Student: The target is YedF, a sulfurtransferase-like selenium metabolism protein from Enterococcus hirae. The site mixes acidic side chains, exposed backbone and a hydrophobic patch. How can a nanobody satisfy all three?

The target sequence is: MRRFGDGYHPYITVRISKKKGEVASIYEQELTRENDIEDNYIVIVDTNTMGQGSKELGKQLLKMFIYSLTEQPDLPEKIIFYNGGVHLVSDNSDSLEDLQILAENGIEIYACGACLNYYNLSEKCKVGEVTNMYHIIEMMRKSKKIIKP

The starting nanobody is: QVQLVESGGGLVQAGGSLRLSCAASRRTDSIRLMAWFRQAPGKEREFVAKIAWSNGYTTYGDSVKGRFTISRDKGKNTVYLQMDSLKPEDTAVYYCAAMLKGSGRLTDDEFDYWGQGTQVTVSS

Backbone model:
């Protein structure tokens, strides 16, 4: 069983009809509709910590979060870094190996160019693609599910 | 869903080259990975190469690294396998495969869609 509610029509009005083939074809179309797009999500990383509290613990939690994404049964479509988050895609980040694995497996990784420049990291970005705020907003707006650690 | 159509297989002498193509029948914005696999008679299916559709990152099997190049043309919804310095042990049926976004673990070898395969024969 892959997911709750996948492929089921919610209505109880199953007609008992001699036109079995027609009814079955209609329900078969609706029941076989793909739900892959509904489960897609993106991840936004806007700080170099997960949550608010101890900075030391927050950095460890964010590292664990990125690693744990590599172990998930459902992977994010995109991971977007801006503000303090851009440190994670730069050459001294403890998360580079895990982010590289994600990128090599087709997860899109983006970093805000203005943010990289502010932190003097423009030449140190080691994974992903540099983008701008207009594109970041577009990706956020078009996503059905956003996770921010 | 996605239909994959391979072409470019055939007979070639050892040391020669072939270029395989695989066209996808629908928009590739739902595709995360494209890959080539091969299977020789009596052997298990072997990973050859994969490419991340959006960013172009490539990965190769050890037996073909340095000799084969995977590439894609997003405008044509097509992935290619350039095979150089071919050896008789490269003789196999080559399959194109696609993995969708939101599908599978990173460790899954089971791709969502497969082409029909195209025969490559390398003679001495």
């Amino acid at each position: 069983m892959r997911r709750f509610g996948d492929g089921y029509h919610p209505y109880i009005t199953v007609r008992i009809s001699k036109k079995k083939g027609e009814v079955a074809s209609i329900y078969e179309q609706e029941l076989t509709r793909e739900n892959d797009i509904e489960d897609n999500y993106i991840v936004i990383v806007d700080t170099n910590t997960m949550g608010q509290g101890s900075k030391e613990l927050g950095k460890q939690l964010l590292k664990m979060f990125i690693y744990s994404l590599t172990e998930q049964p459902d992977l994010p479509e995109k991971i977007i870094f801006y503000n303090g988050g851009v440190h994670l895609v730069s050459d001294n980040s403890d998360s580079l190996e895990d982010l590289q694995i994600l990128a090599e497996n087709g997860i899109e990784i983006y970093a805000c160019g203005a943010c990289l420049n502010y932190y003097n990291l423009s030449e140190k970005c080691k994974v992903g693609e540099v983008t701008n705020m207009y594109h970041i907003i577009e990706m956020m707006r078009k996503s059905k599910k956003i996770i921010k650690p | 869903q996605v239909q994959l159509v391979e072409s470019g297989g055939g007979l070639v002498q050892a040391g020669g080259s072939l270029r395989l193509s695989c066209a996808a029948s629908r928009r590739t914005d739902s595709i995360r990975l494209m890959a080539w696999f091969r299977q020789a008679p009596g052997k298990e299916r072997e990973f050859v190469a994969k490419i991340a559709w959006s960013n172009g990152y490539t990965t190769y099997g050890d037996s073909v690294k340095g000799r084969f190049t995977i590439s894609r043309d997003k405008g044509k919804n097509t992935v290619y396998l350039q095979m150089d310095s071919l050896k008789p042990e490269d003789t196999a049926v080559y399959y194109c495969a696609a993995m969708l976004k939101g599908s599978g673990r990173l460790t899954d070898d089971e791709f969502d869609y497969w082409g029909q395969g195209t025969q490559v024969t390398v003679s001495s």

Tutor: All the structures and binding effects here come from computation, not experiment. Numbering runs sequentially along each chain, without an antibody scheme. Initially, all three binding loops reach target N105: CDR1 through R32 and L33, CDR2 through K50, and CDR3 through L106.

Student: Does the binder mutation K101E, in CDR3, sacrifice predicted binding strength?

Tutor: Yes, a great deal. K101 forms salt bridges with target E77 and E108, whereas the variant has no reliable modelled placement. Glutamate probably turns that attraction into repulsion.

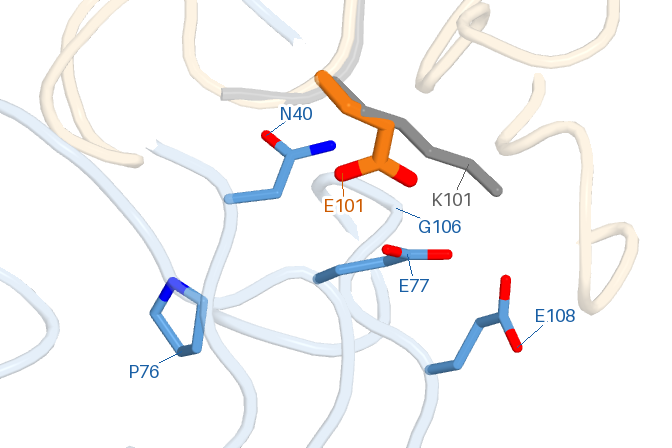
K101E near target E77 and E108, with the old side chain gray, the new one orange and target residues blue. Only one of the repeated predictions is pictured each time, with dashes for its possible hydrogen bonds; a bond that most other predictions lack is treated as absent in the text.

Student: How does L106I, also in CDR3, look for binding?

Tutor: Unremarkable, with predicted binding about unchanged. Leucine rests against target T70, L75 and N105. Isoleucine keeps those and adds target I101 as the pose shifts. The patch seems to accept either hydrophobic shape, and the starting design stays.

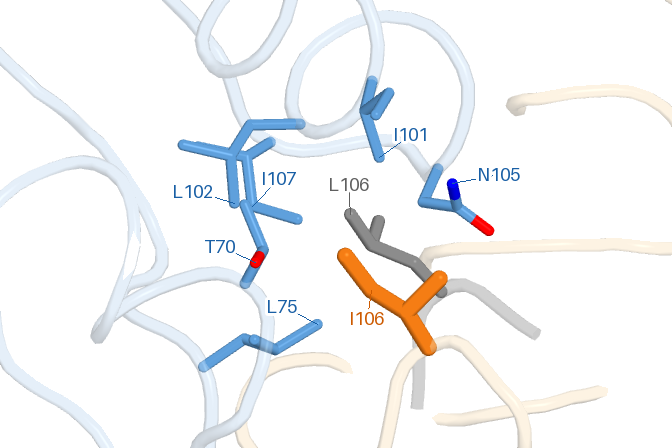
L106I beside target T70, L75, I101 and N105.

Student: Quick sanity check on N55R in CDR2: predicted gain, loss, or wash?

Tutor: A large loss. N55 hydrogen-bonds to the backbone of target A103, and with arginine no dependable pose emerges. Its bulky, charged tip may fit poorly where a neutral amide meets backbone, even on an acidic surface.

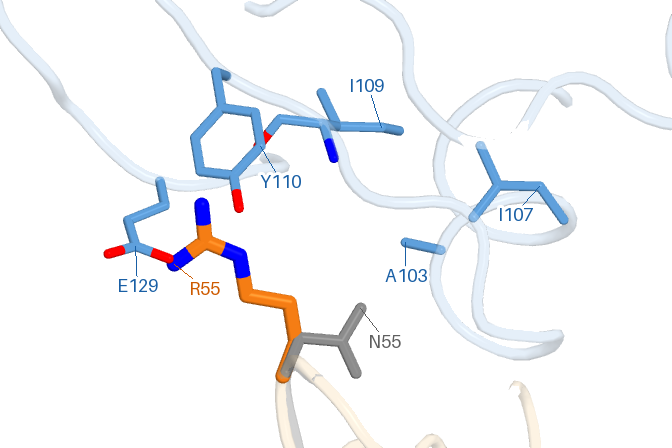
N55R near target A103, I109 and E129.

Student: Is the CDR1 variant R32H predicted to bind less well than the best design so far?

Tutor: Yes, far less well. R32 hydrogen-bonds to the backbone of target N105 and lies against N105 and G106. The histidine variant cannot be placed with confidence; its shorter side chain may not reach that backbone.

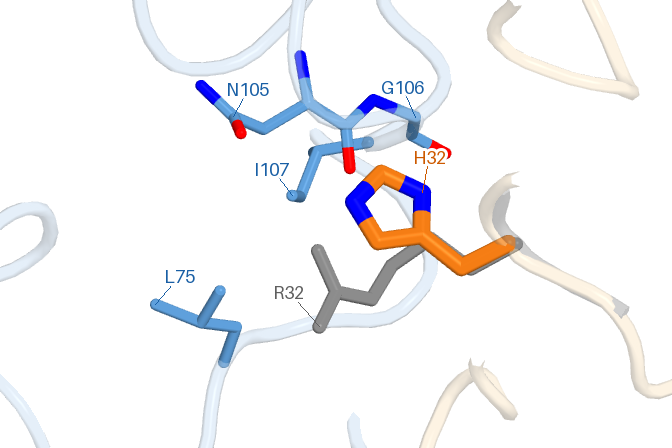
R32H beside target N105 and G106.

Student: Any predicted binding penalty from R32Y?

Tutor: Yes, a heavy one, again without a trustworthy pose. Tyrosine is longer than histidine, but both are rigid rings. The contact with target N105 and G106 probably depends on arginine's flexible reach, its charge, or both.

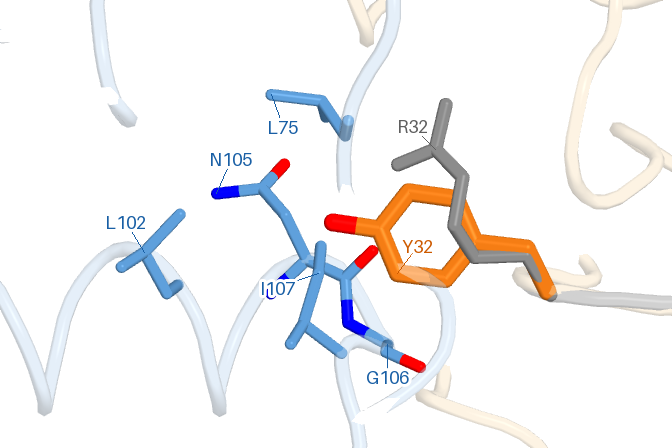
R32Y near target L75, N105 and G106.

Student: Classify L106D by prediction: affinity-enhancing, affinity-reducing, or neutral?

Tutor: Affinity-reducing. The binder adopts a different pose, where aspartate touches only target P73 instead of T70, L75 and N105. Burying a carboxylate in a hydrophobic patch costs it its water, which may explain why isoleucine is tolerated and aspartate is not.

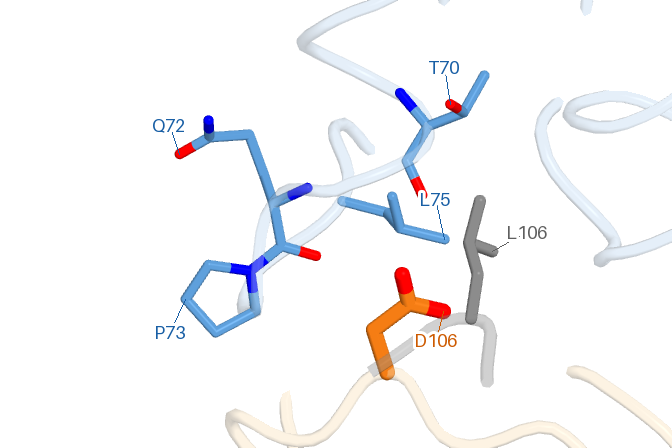
L106D among target T70, Q72, P73 and L75.

Student: Does L33R in CDR1 sacrifice binding strength in the predictions?

Tutor: Yes, severely. L33 sits against target N105, and the arginine variant finds no convincing pose. A long, charged side chain may crowd this spot where the loops converge.

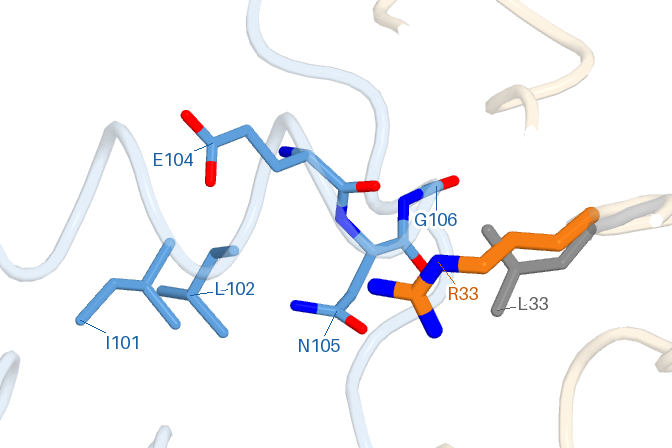
L33R near target E104, N105 and G106.

Student: How does G102F in CDR3 look for binding?

Tutor: Predicted binding hardly changes. Glycine only grazes target N40, D74 and L75, while phenylalanine settles against N40, P76 and E77 in a shifted pose. Covering this largely polar surface with a ring apparently earns little, so the starting design remains.

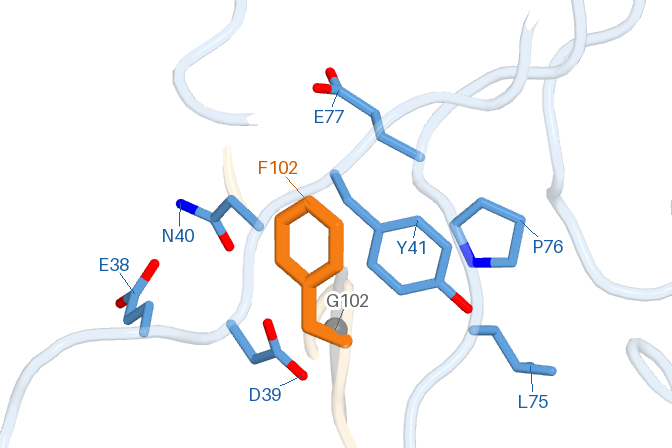
G102F beside target N40, P76 and E77.

Student: Quick check on M99V, L106I and D108T together, all in CDR3: gain, loss, or wash?

Tutor: A predicted gain, making this the best design so far. The pose shifts, and I106 touches target L75 and N105 but not T70. Binder positions 99 and 108 make no lasting target contact before or after. Removing an aspartate might help against an acidic site, but the contacts don't explain the gain. L106I alone is neutral, and no single mutation can take the credit.

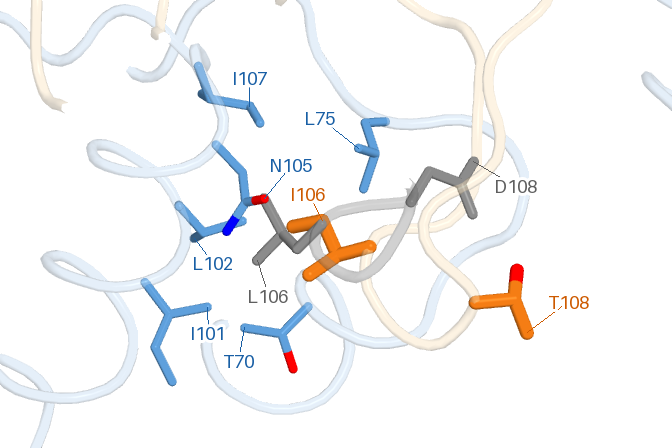
L106I and D108T, with target T70, L75, I101 and N105.

Student: With A52V and Y57H in CDR2, plus F111I in CDR3, is the variant expected to bind less well than the best design so far?

Tutor: Yes, less well, and in a different pose. A52 skims target A103, E104 and G106, whereas valine presses on N105. Y57 lies against target E104 and hydrogen-bonds to it; histidine instead meets N105 and G106. F111's faint contact with target R2 disappears. Losing the E104 bond may matter, but the mutations' effects can't be separated, and all are dropped.

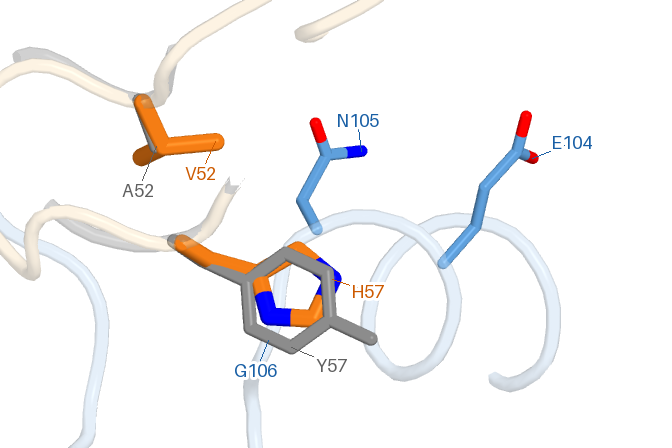
Y57H and A52V near target E104, N105 and G106.

Student: Any predicted binding penalty from N55Q in CDR2?

Tutor: None; it's a large bonus, and this becomes the best design so far. In a different pose, position 55 trades its hydrogen bond to the backbone of target A103 for one to the backbone of I109, and nestles against E108 and E129. Glutamine's extra methylene plausibly brings the amide within reach of that strand. Given the arginine result, length alone seems insufficient.

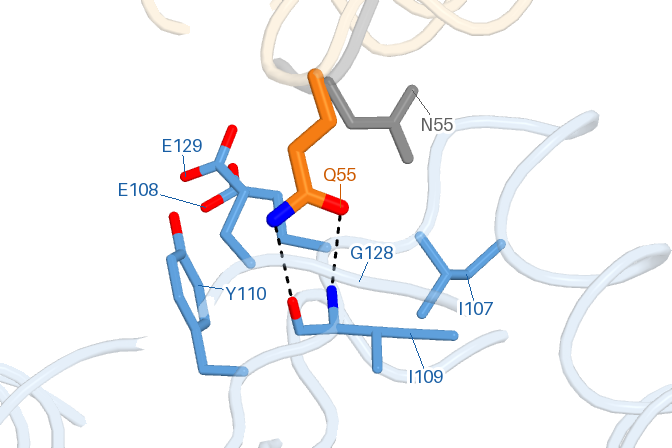
N55Q beside target E108, I109 and E129.

Student: Classify L33Y in CDR1: is it predicted to enhance affinity, reduce it, or be neutral?

Tutor: Strongly affinity-reducing. Leucine now covers target N105 and G106; tyrosine keeps only N105, and the pose shifts. Binder R32 loses its bond to the target N105 backbone, K101 its salt bridge to target E77, and I106 its contact with target I101.

There are new contacts: target E77 pairs with binder R32 and the G102 backbone, and binder Y57 meets target Q100. These apparently don't compensate. Like arginine, tyrosine may be too bulky here.

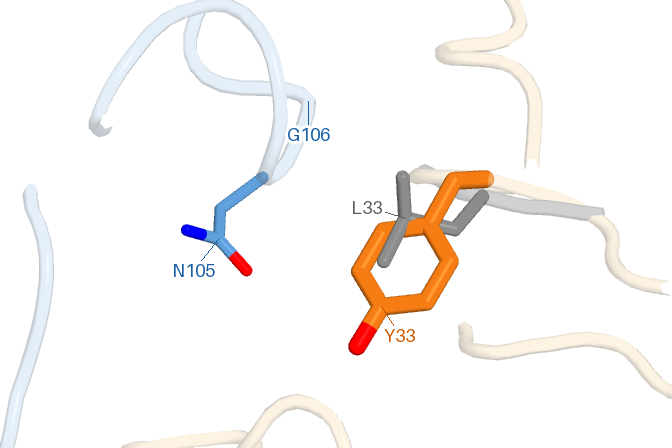
L33Y beside target N105 and G106.

Student: Does L100W in CDR3 sacrifice predicted binding strength?

Tutor: No, strength is about preserved. The pose shifts, but neither side chain holds a consistent target contact, so the larger ring seems to have nothing to grip. Leucine stays.

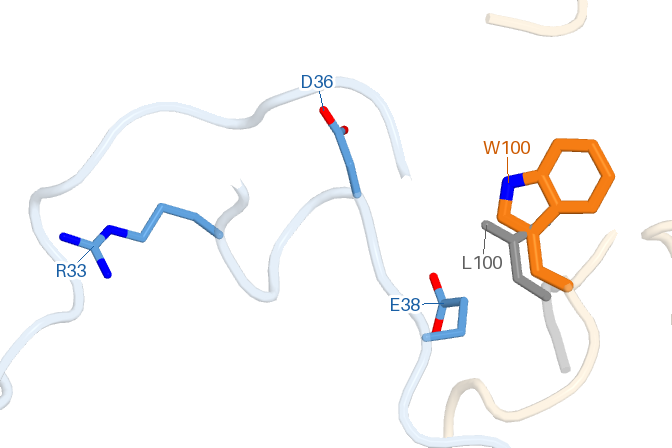
L100W, with target R33, D36 and E38.

Student: How does T107Q in CDR3 look for binding?

Tutor: Much the same, by prediction. Threonine has no stable target contact, and glutamine just brushes target T70 and E71. The shifted pose adds a hydrogen bond from binder S54 to target E108, perhaps worth little in competition with water. This step isn't kept.

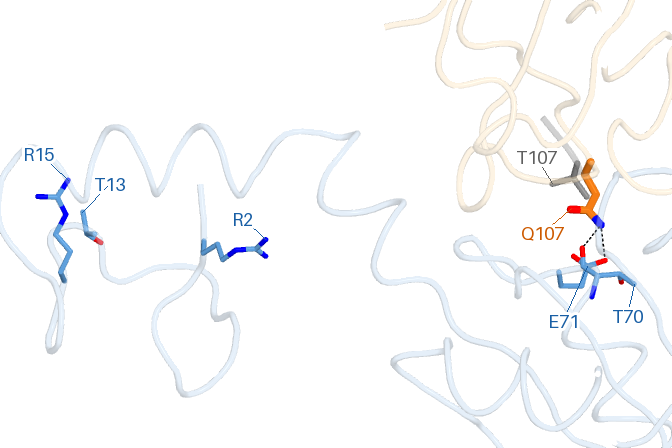
T107Q near target T70 and E71.

Student: Quick sanity check on A52G in CDR2: gain, loss, or wash?

Tutor: A predicted wash. Alanine lightly touches target A103, E104 and G106; glycine, in a shifted pose, grazes only G106. The methyl group seems to contribute little, and alanine is retained.

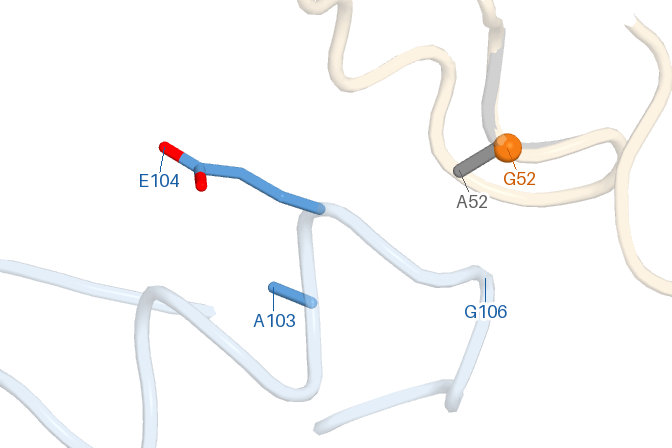
A52G near target A103, E104 and G106.

Student: Which design is best overall?

Tutor: The one carrying N55Q, M99V, L106I and D108T. It is predicted to bind far better than the start, with a confidently modelled interface.

Its sequence is: QVQLVESGGGLVQAGGSLRLSCAASRRTDSIRLMAWFRQAPGKEREFVAKIAWSQGYTTYGDSVKGRFTISRDKGKNTVYLQMDSLKPEDTAVYYCAAVLKGSGRITTDEFDYWGQGTQVTVSS

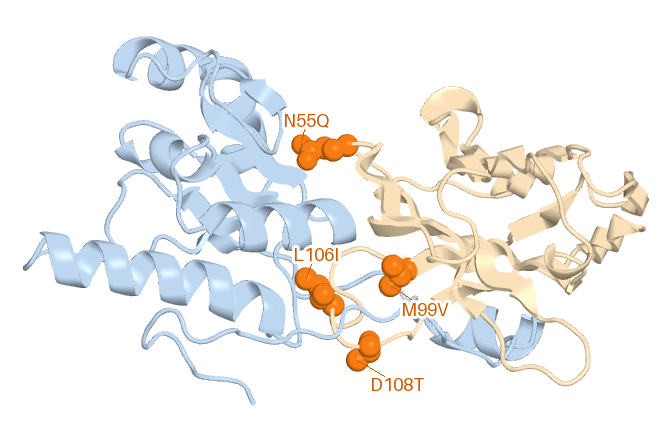
The final complex, with the target pale blue, the binder pale orange and the side chains that differ from the start as orange spheres.

Student: So what does this target want from a binder?

Tutor: The predictions favor surrounding target N105 and G106, with binder R32 bonding to the N105 backbone and a compact leucine at 33. Binder K50 also hydrogen-bonds to N105, though it is never varied. They favor a positive side chain at binder 101 for target E77 and E108, and leucine or isoleucine at 106 for the patch around target L75. At binder 55 they prefer glutamine, whose neutral amide reaches the target I109 backbone. Binder Y57, against target A103 and E104, looks worth keeping, though it is never changed alone.

They disfavor acids at binder 101 and 106, rings at 32, bulky residues at 33 and arginine at 55. Extra bulk at binder 100, 102 or 107 brings no predicted benefit.